# Side-chain swaps in a minibinder against a Xanthomonas DUF6984 protein

The target was a DUF6984 domain-containing protein from Xanthomonas, possibly just one domain of it.

Target sequence: MNAAERSRARLREVAAVISFNLNSSHLSMGFNMRPLHAFERSLIQKVADLIPGPAGVVLRYDVDNASAVDCSSDYSKVLFIIDGYEIPPYHGQCHFPVEIRALDSDGGELTVIIYSDSNGRLFELEVIRWDGKAVIDPRRDTLDFY

Starting binder: MSELEEIVALLLEYDGPRGRFFLFQYIMERLEAGISPEEVAAEVVRVVKKQDREQRDIFLRKLRILKRTARRMGNERMLRALELIEEELR

Co-folded model of the target and the binder:
């Protein structure tokens, strides 16, 4: 792949981050919803415990009442659907103020981020692998929160 | 607008790790293509210097986070590039 093709591919990735946030309402449609994995539940519960005040309480409630939708083949993007709650139109989103480091099963460096929607509700979990390879199986025992 | 300009804009506007990740990938690909840490650092500095002082300070804070990632990975050429960028923007 030449430099121009690589540059366009990266720009498509940047645009996808922006576009994904703008089109979140389309992700509630009957995709294969699943229960949260133990890894996802425990990680988000820990984040909720680290956030003081009402935001932490709401996140704790949301993780206990959510289903998950996988948005990538390597499970690096997971959307959450909260029982009885309709995701608002995108108006920009924040992440919860806890960044998570982890190692993948092969030692790859990972960052995990938990996103909220415009109402502060649990919206997305994203796993970033810094060497550009696909996410394999993040090791729970390597999680570090800050 | 160039790819690097869009990456820097995203990094400055968005507090998540995605902006830092795209900058890291951009630099890594140029280093892997044989571009020196000095040359790629100059490219980044040129874009960031277009920003006002407040935006440059935000960039520097995020750059320090990115340096920690490079250290954990043992990526010395990346760390060298990031250090050069930091030095020029102070």
């Amino acid at each position: 792949m030449n430099a121009a093709e690589r540059s366009r591919a990266r720009l498509r990735e940047v645009a996808a981050v922006i576009s994904f946030n703008l089109n979140s309402s389309h992700l509630s449609m009957g995709f294969n919803m699943r229960p949260l994995h133990a890894f996802e539940r425990s990680l988000i519960q820990k984040v909720a415990d680290l956030i003081p005040g009402p935001a932490g309480v709401v996140l704790r409630y949301d993780v206990d009442n959510a289903s998950a939708v996988d948005c990538s083949s390597d499970y690096s993007k997971v959307l959450f659907i909260i029982d009885g709650y309709e995701i608002p139109p995108y108006h920009g989103q924040c992440h919860f103020p806890v960044e998570i480091r982890a190692l993948d099963s092969d030692g790859g460096e990972l960052t995990v981020i938990i996103y909220s929607d415009s109402n502060g509700r649990l919206f997305e979990l994203e796993v970033i692998r810094w060497d550009g390879k696909a996410v394999i199986d993040p090791r729970r025992d390597t999680l570090d929160f800050y | 607008m160039s790819e690097l300009e869009e990456i820097v804009a995203l990094l400055l506007e968005y507090d998540g790790p995605r902006g830092r990740f795209f900058l890291f990938q951009y630099i890594m690909e140029r280093l892997e293509a044989g571009i020196s840490p000095e040359e790629v650092a100059a490219e980044v500095v040129r874009v960031v210097k277009k920003q006002d002082r407040e935006q440059r300070d935000i960039f520097l804070r995020k750059l320090r986070i990115l340096k920690r990632t490079a250290r954990r990975m043992g990526n010395e050429r990346m760390l060298r590039a990031l250090e050069l960028i930091e030095e020029e923007l102070r």

Every structure and every effect on binding described here was computed, and none was measured.

## Variant 1: M73K

With M73K introduced, the binder's predicted affinity fell sharply. M73, in the binder's helix 4, had rested against target E109, W130 and D131, but the lysine version could not be placed reliably. Despite the two nearby acids, this spot probably suited methionine's flexible, uncharged chain, which can lie against tryptophan without burying a charge.

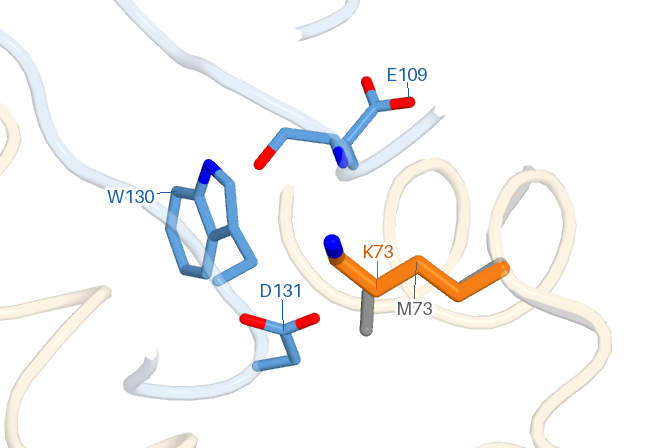
M73K laid onto the earlier pose by target E109, W130 and D131, with the old side chain gray, the new one orange and target residues blue. In every panel, a dashed line is a polar contact in that particular model; the description keeps to bonds found in a majority of the models.

## Variant 2: F21Y

Once F21Y was introduced, the modelled interaction strengthened, making this the current lead. Both rings packed from helix 2 onto target I128 and W130, so the contacts did not explain the gain. Tyrosine kept the aromatic surface, and its hydroxyl may have suited the polar edge of this hydrophobic patch.

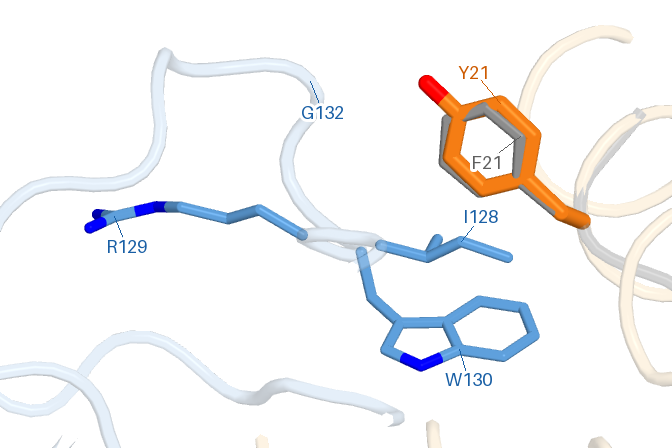
F21Y near target I128, R129, W130 and G132.

## Variant 3: Y14S

Y14S was predicted to make the binder less potent than the current lead. The loop residue Y14 had leaned on target Q93, whereas serine found no lasting partner. Binder P17 and R18 also lost touch with target I128, suggesting that the large ring helped seat the start of helix 2.

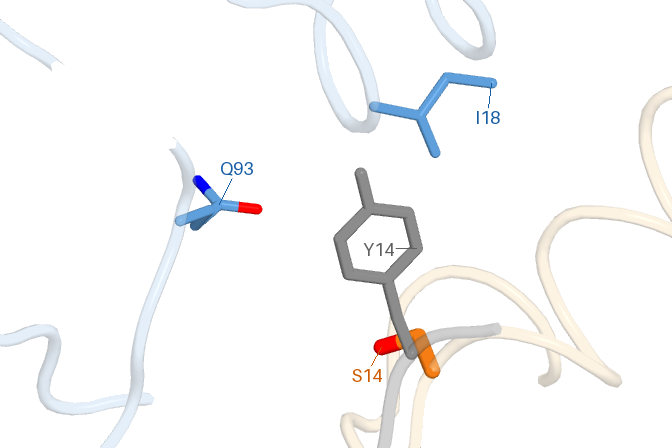
Y14S near target I18 and Q93.

## Variant 4: M73Y

For M73Y, computed binding deteriorated severely. Methionine's fit against target E109, W130 and D131 gave way to a complex with no dependable arrangement. A rigid ring had now fared as badly as a charge, hinting that this site needed something both pliable and nonpolar.

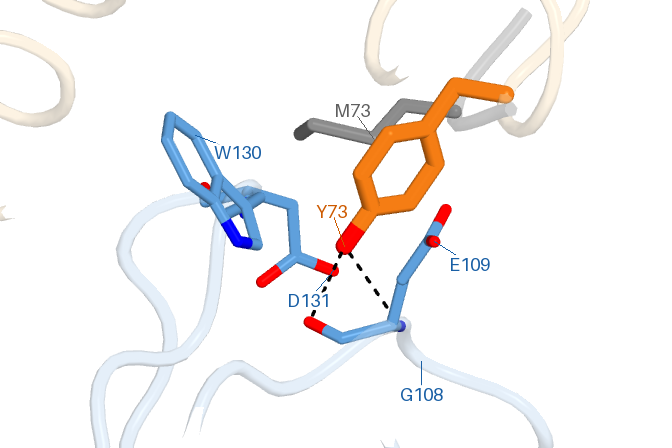
M73Y near target G108, E109, W130 and D131.

## Variant 5: R72F

With R72F in place, predicted affinity dropped steeply. R72 in helix 4 had formed a salt bridge with target E109, while sitting close to the positive target R101. Phenylalanine could offer no such pairing, and no convincing docking emerged. The bridge apparently mattered more than any repulsion from that neighbour.

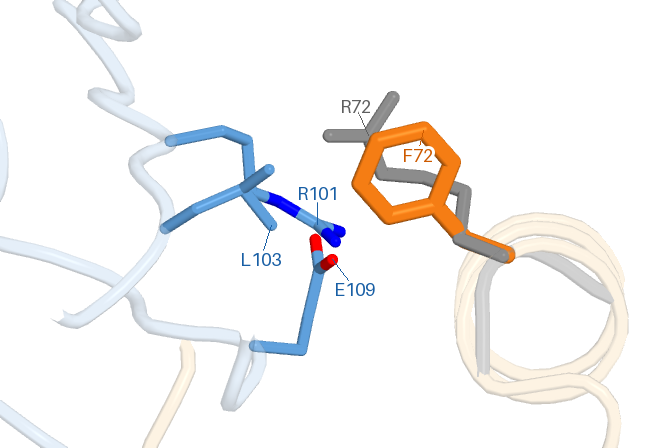
R72F laid onto the earlier pose by target R101, L103 and E109.

## Variant 6: T69R

Once T69R went in, the modelled interaction weakened drastically. The small T69 in helix 4 had nestled against target W130, and with arginine the binder's position became uncertain. A long, charged side chain may simply have had no room beside the tryptophan.

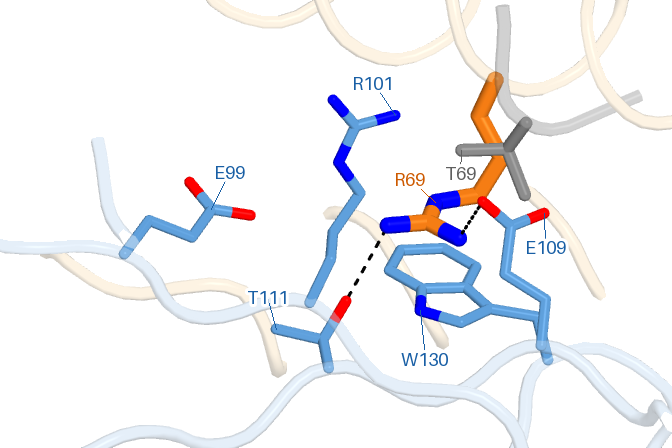
T69R near target E99, R101, E109, T111 and W130.

## Variant 7: E6Y

E6Y left the binder less potent, by prediction, than the current lead. E6 in helix 1 had touched target L11, but tyrosine held no consistent contact, and binder P17 slipped off target I128. Glutamate's negative charge may have been useful near the target's arginine-rich first helix.

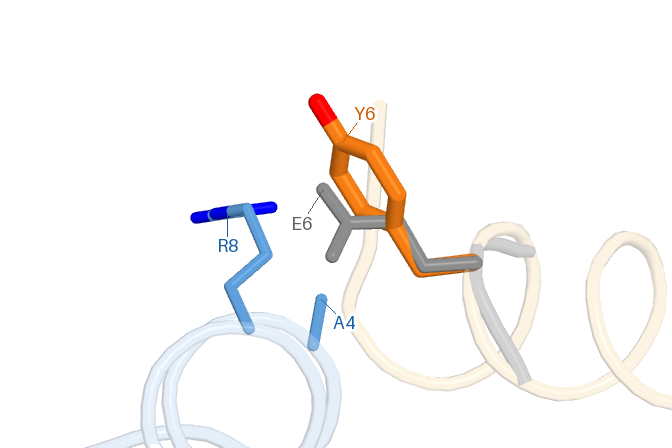
E6Y near target A4 and R8, with the old binder laid onto the new pose.

## Variant 8: I7V

For I7V, computed binding improved, and the swap joined F21Y in the current lead. Isoleucine in helix 1 had packed on target R10, while the shorter valine met target A3 in a shifted pose. Binder E3 picked up target N2, and binder P17 traded target I128 for E99.

Trimming one carbon may have let the helices settle together better. The contacts told only part of the story, though: binder G16 lost its backbone hydrogen bond to target H95, and binder R18 came near the like-charged target R10.

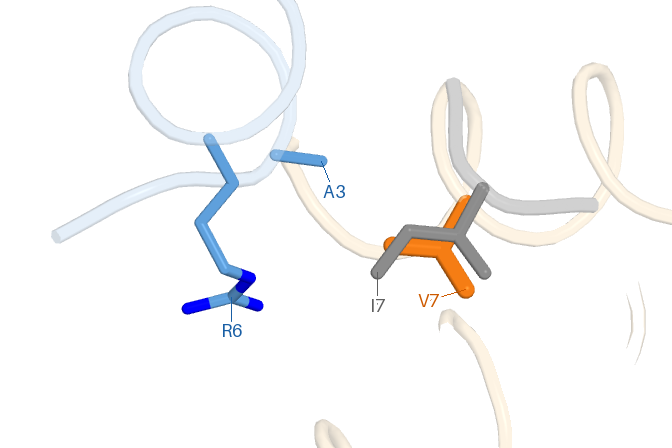
I7V near target A3 and R6, with the old binder laid onto the new pose.

## Variant 9: G16H

With G16H introduced, predicted affinity plunged. G16, in the loop before helix 2, had only grazed target H95. Histidine reached target V17, Q93 and Y115, but the pose moved and binder P17 lost target E99 and T111. Even with binder E3 gaining polar bonds to target S7 and R10, the added bulk seemed to cost more than it brought, probably by unseating the proline.

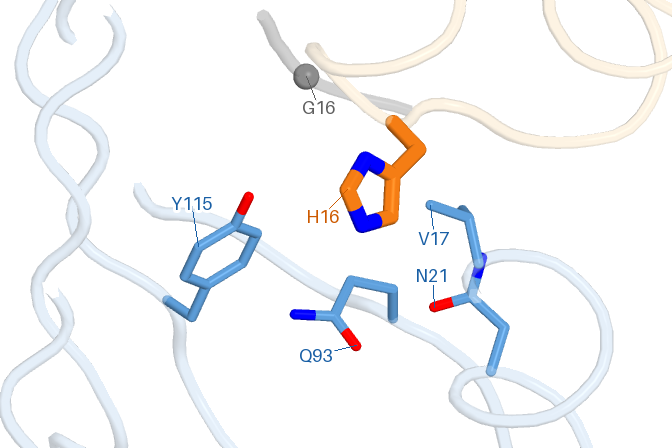
G16H near target V17, N21, Q93 and Y115, with the old binder laid onto the new pose.

## Variant 10: E6A

Once E6A was made, the modelled interaction weakened. In the current lead, E6 lay against target A4, and alanine kept no regular contact. The binder shifted, its E3 leaving target N2 as its G16 regained the hydrogen bond to target H95. Both large and small neutral replacements had now lost ground, consistent with a preference for the acid.

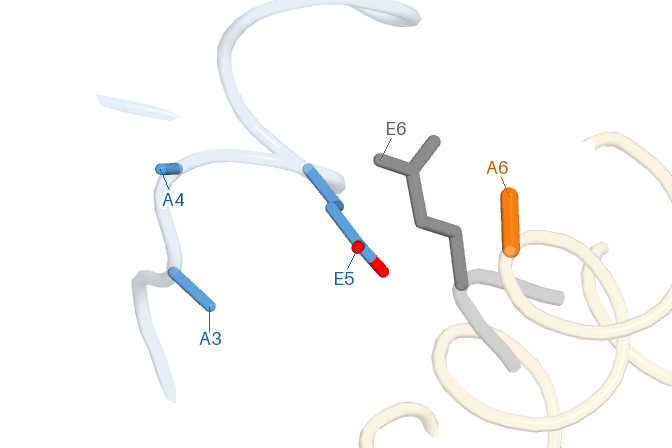
E6A near target A3, A4 and E5.

## Variant 11: R71E

R71E was expected to leave the binder about as potent as the current lead, and was not kept. Neither residue at this helix 4 position engaged the target steadily, which probably explained the tolerance for a reversed charge. The pose did move, with binder E3 trading target N2 for a salt bridge to target R10, but to no net benefit.

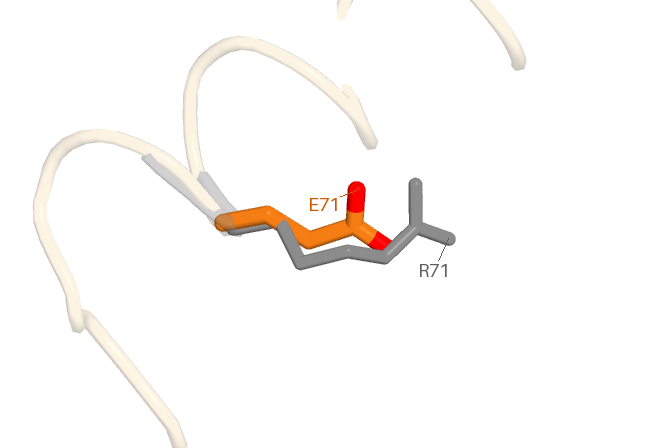
R71E, with the old binder laid onto the new pose and no target residue close enough to draw.

## Variant 12: L66F

For L66F, computed binding deteriorated badly. Leucine and phenylalanine both packed from helix 4 onto target W130, but the pose changed with the larger ring. Binder D15 lost its backbone hydrogen bond to target H95, and binder P17 left target E99. New contacts elsewhere did not compensate, suggesting that extra bulk at the tryptophan had levered the loop out of place.

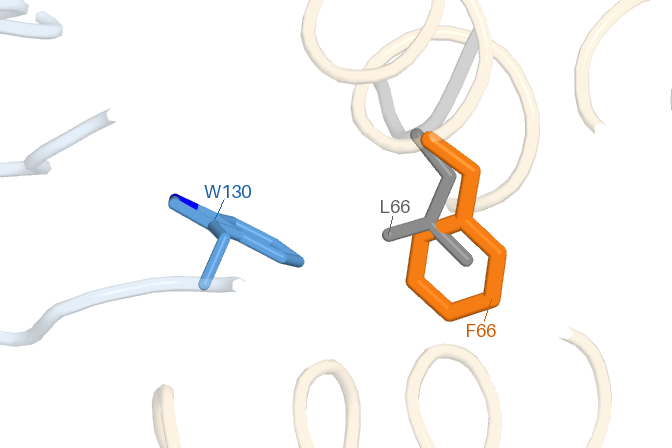
L66F beside target W130, with the old binder laid onto the new pose.

## Variant 13: M28R

With M28R introduced, predicted affinity rose, and the current lead now carried this swap too. Arginine in helix 2 kept methionine's contact with target D131, and binder G16 recovered its backbone hydrogen bond to target H95. A positive charge plausibly suited the aspartate, although no salt bridge was seen and the like-charged target R6 was close.

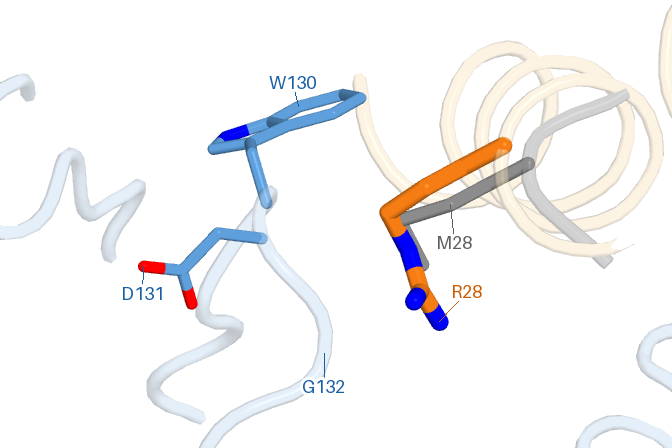
M28R near target W130, D131 and G132.

## Variant 14: R30G

Once R30G was introduced, the modelled interaction weakened. R30 in helix 2 had no stable target partner, and glycine merely brushed target L11. The pose shifted, bringing binder E3 onto target A15, A16 and S19, while binder Q25 lost its hydrogen bond to the backbone of target W130. Glycine tends to loosen helices, so the damage may have been indirect.

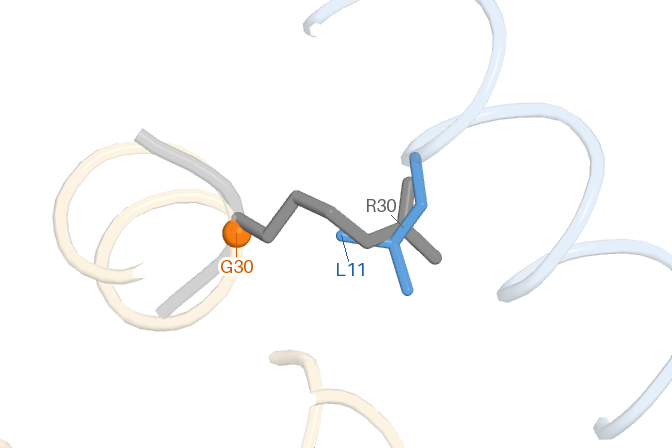
R30G near target L11, with the old binder laid onto the new pose.

## Variant 15: L10H

L10H left predicted potency roughly level with the current lead, and was not carried forward. Leucine in helix 1 had skimmed target A4, and histidine skimmed target Q93 instead. Such glancing contacts probably contributed little either way.

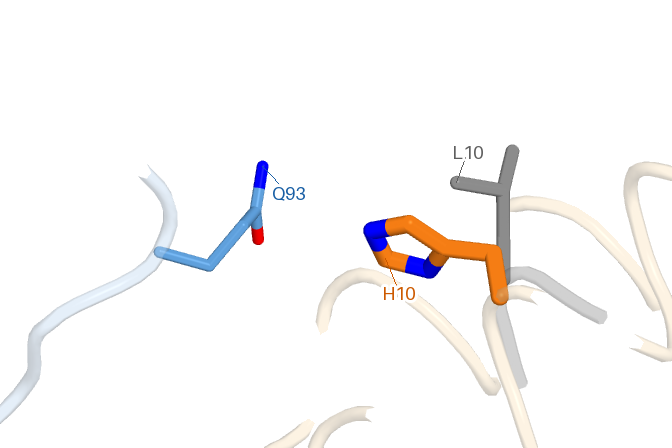
L10H near target Q93, with the old binder laid onto the new pose.

## Variant 16: I35E

For I35E, computed binding stayed essentially unchanged, and the current lead stood. This loop position made no sustained target contact with either side chain, so the new charge presumably had nothing to pair with. Binder R18 gained a contact with target Q93, to little effect.

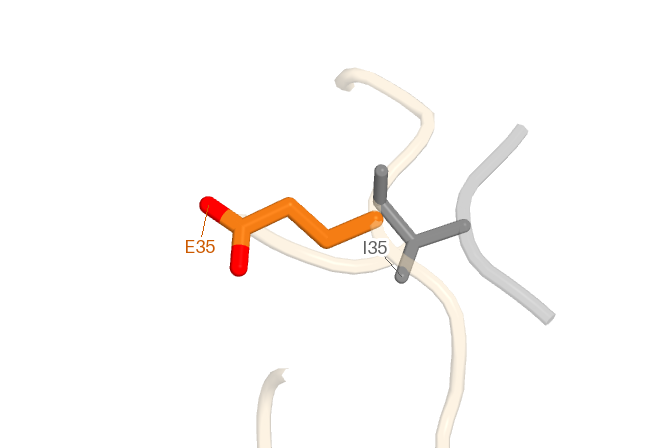
I35E, with no target residue close enough to draw.

## What this target wants

The best design overall was I7V+F21Y+M28R. It was predicted to bind far better than the starting binder, with a confidently modelled interface.

Final binder: MSELEEVVALLLEYDGPRGRYFLFQYIRERLEAGISPEEVAAEVVRVVKKQDREQRDIFLRKLRILKRTARRMGNERMLRALELIEEELR

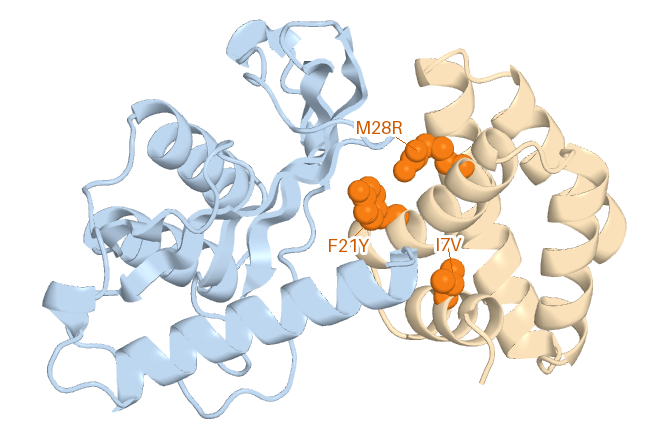
The whole final complex, with the target pale blue, the binder pale orange and side chains that differ from the start as orange spheres.

The predictions favored a close fit around target W130: aromatic Y21 and F24 from the binder's helix 2, and the more modest L66, T69 and M73 from helix 4. Binder Q25 added a hydrogen bond to the tryptophan's backbone. Nearby, they favored arginine at binder positions 72 and 28, facing target E109 and D131 respectively.

They also favored a large side chain at binder position 14 and glycine at 16. In the final model, the backbones of binder D15 and G16 bonded to target H95, while binder P17 sat on target E99, T111 and I113. Binder R18 and R20, never swapped, formed salt bridges to target E126 and E99. Toward the target's first helix, the models preferred a compact valine at binder position 7 and glutamate at 6, which ended up paired with target R8, much as binder E29 paired with target R6.

The predictions argued against extra bulk at binder positions 16, 66 and 69, lysine or tyrosine at 73, loss of the arginine at 72, and glycine at 30 within helix 2. The swaps tried at positions 10, 35 and 71 made little computed difference.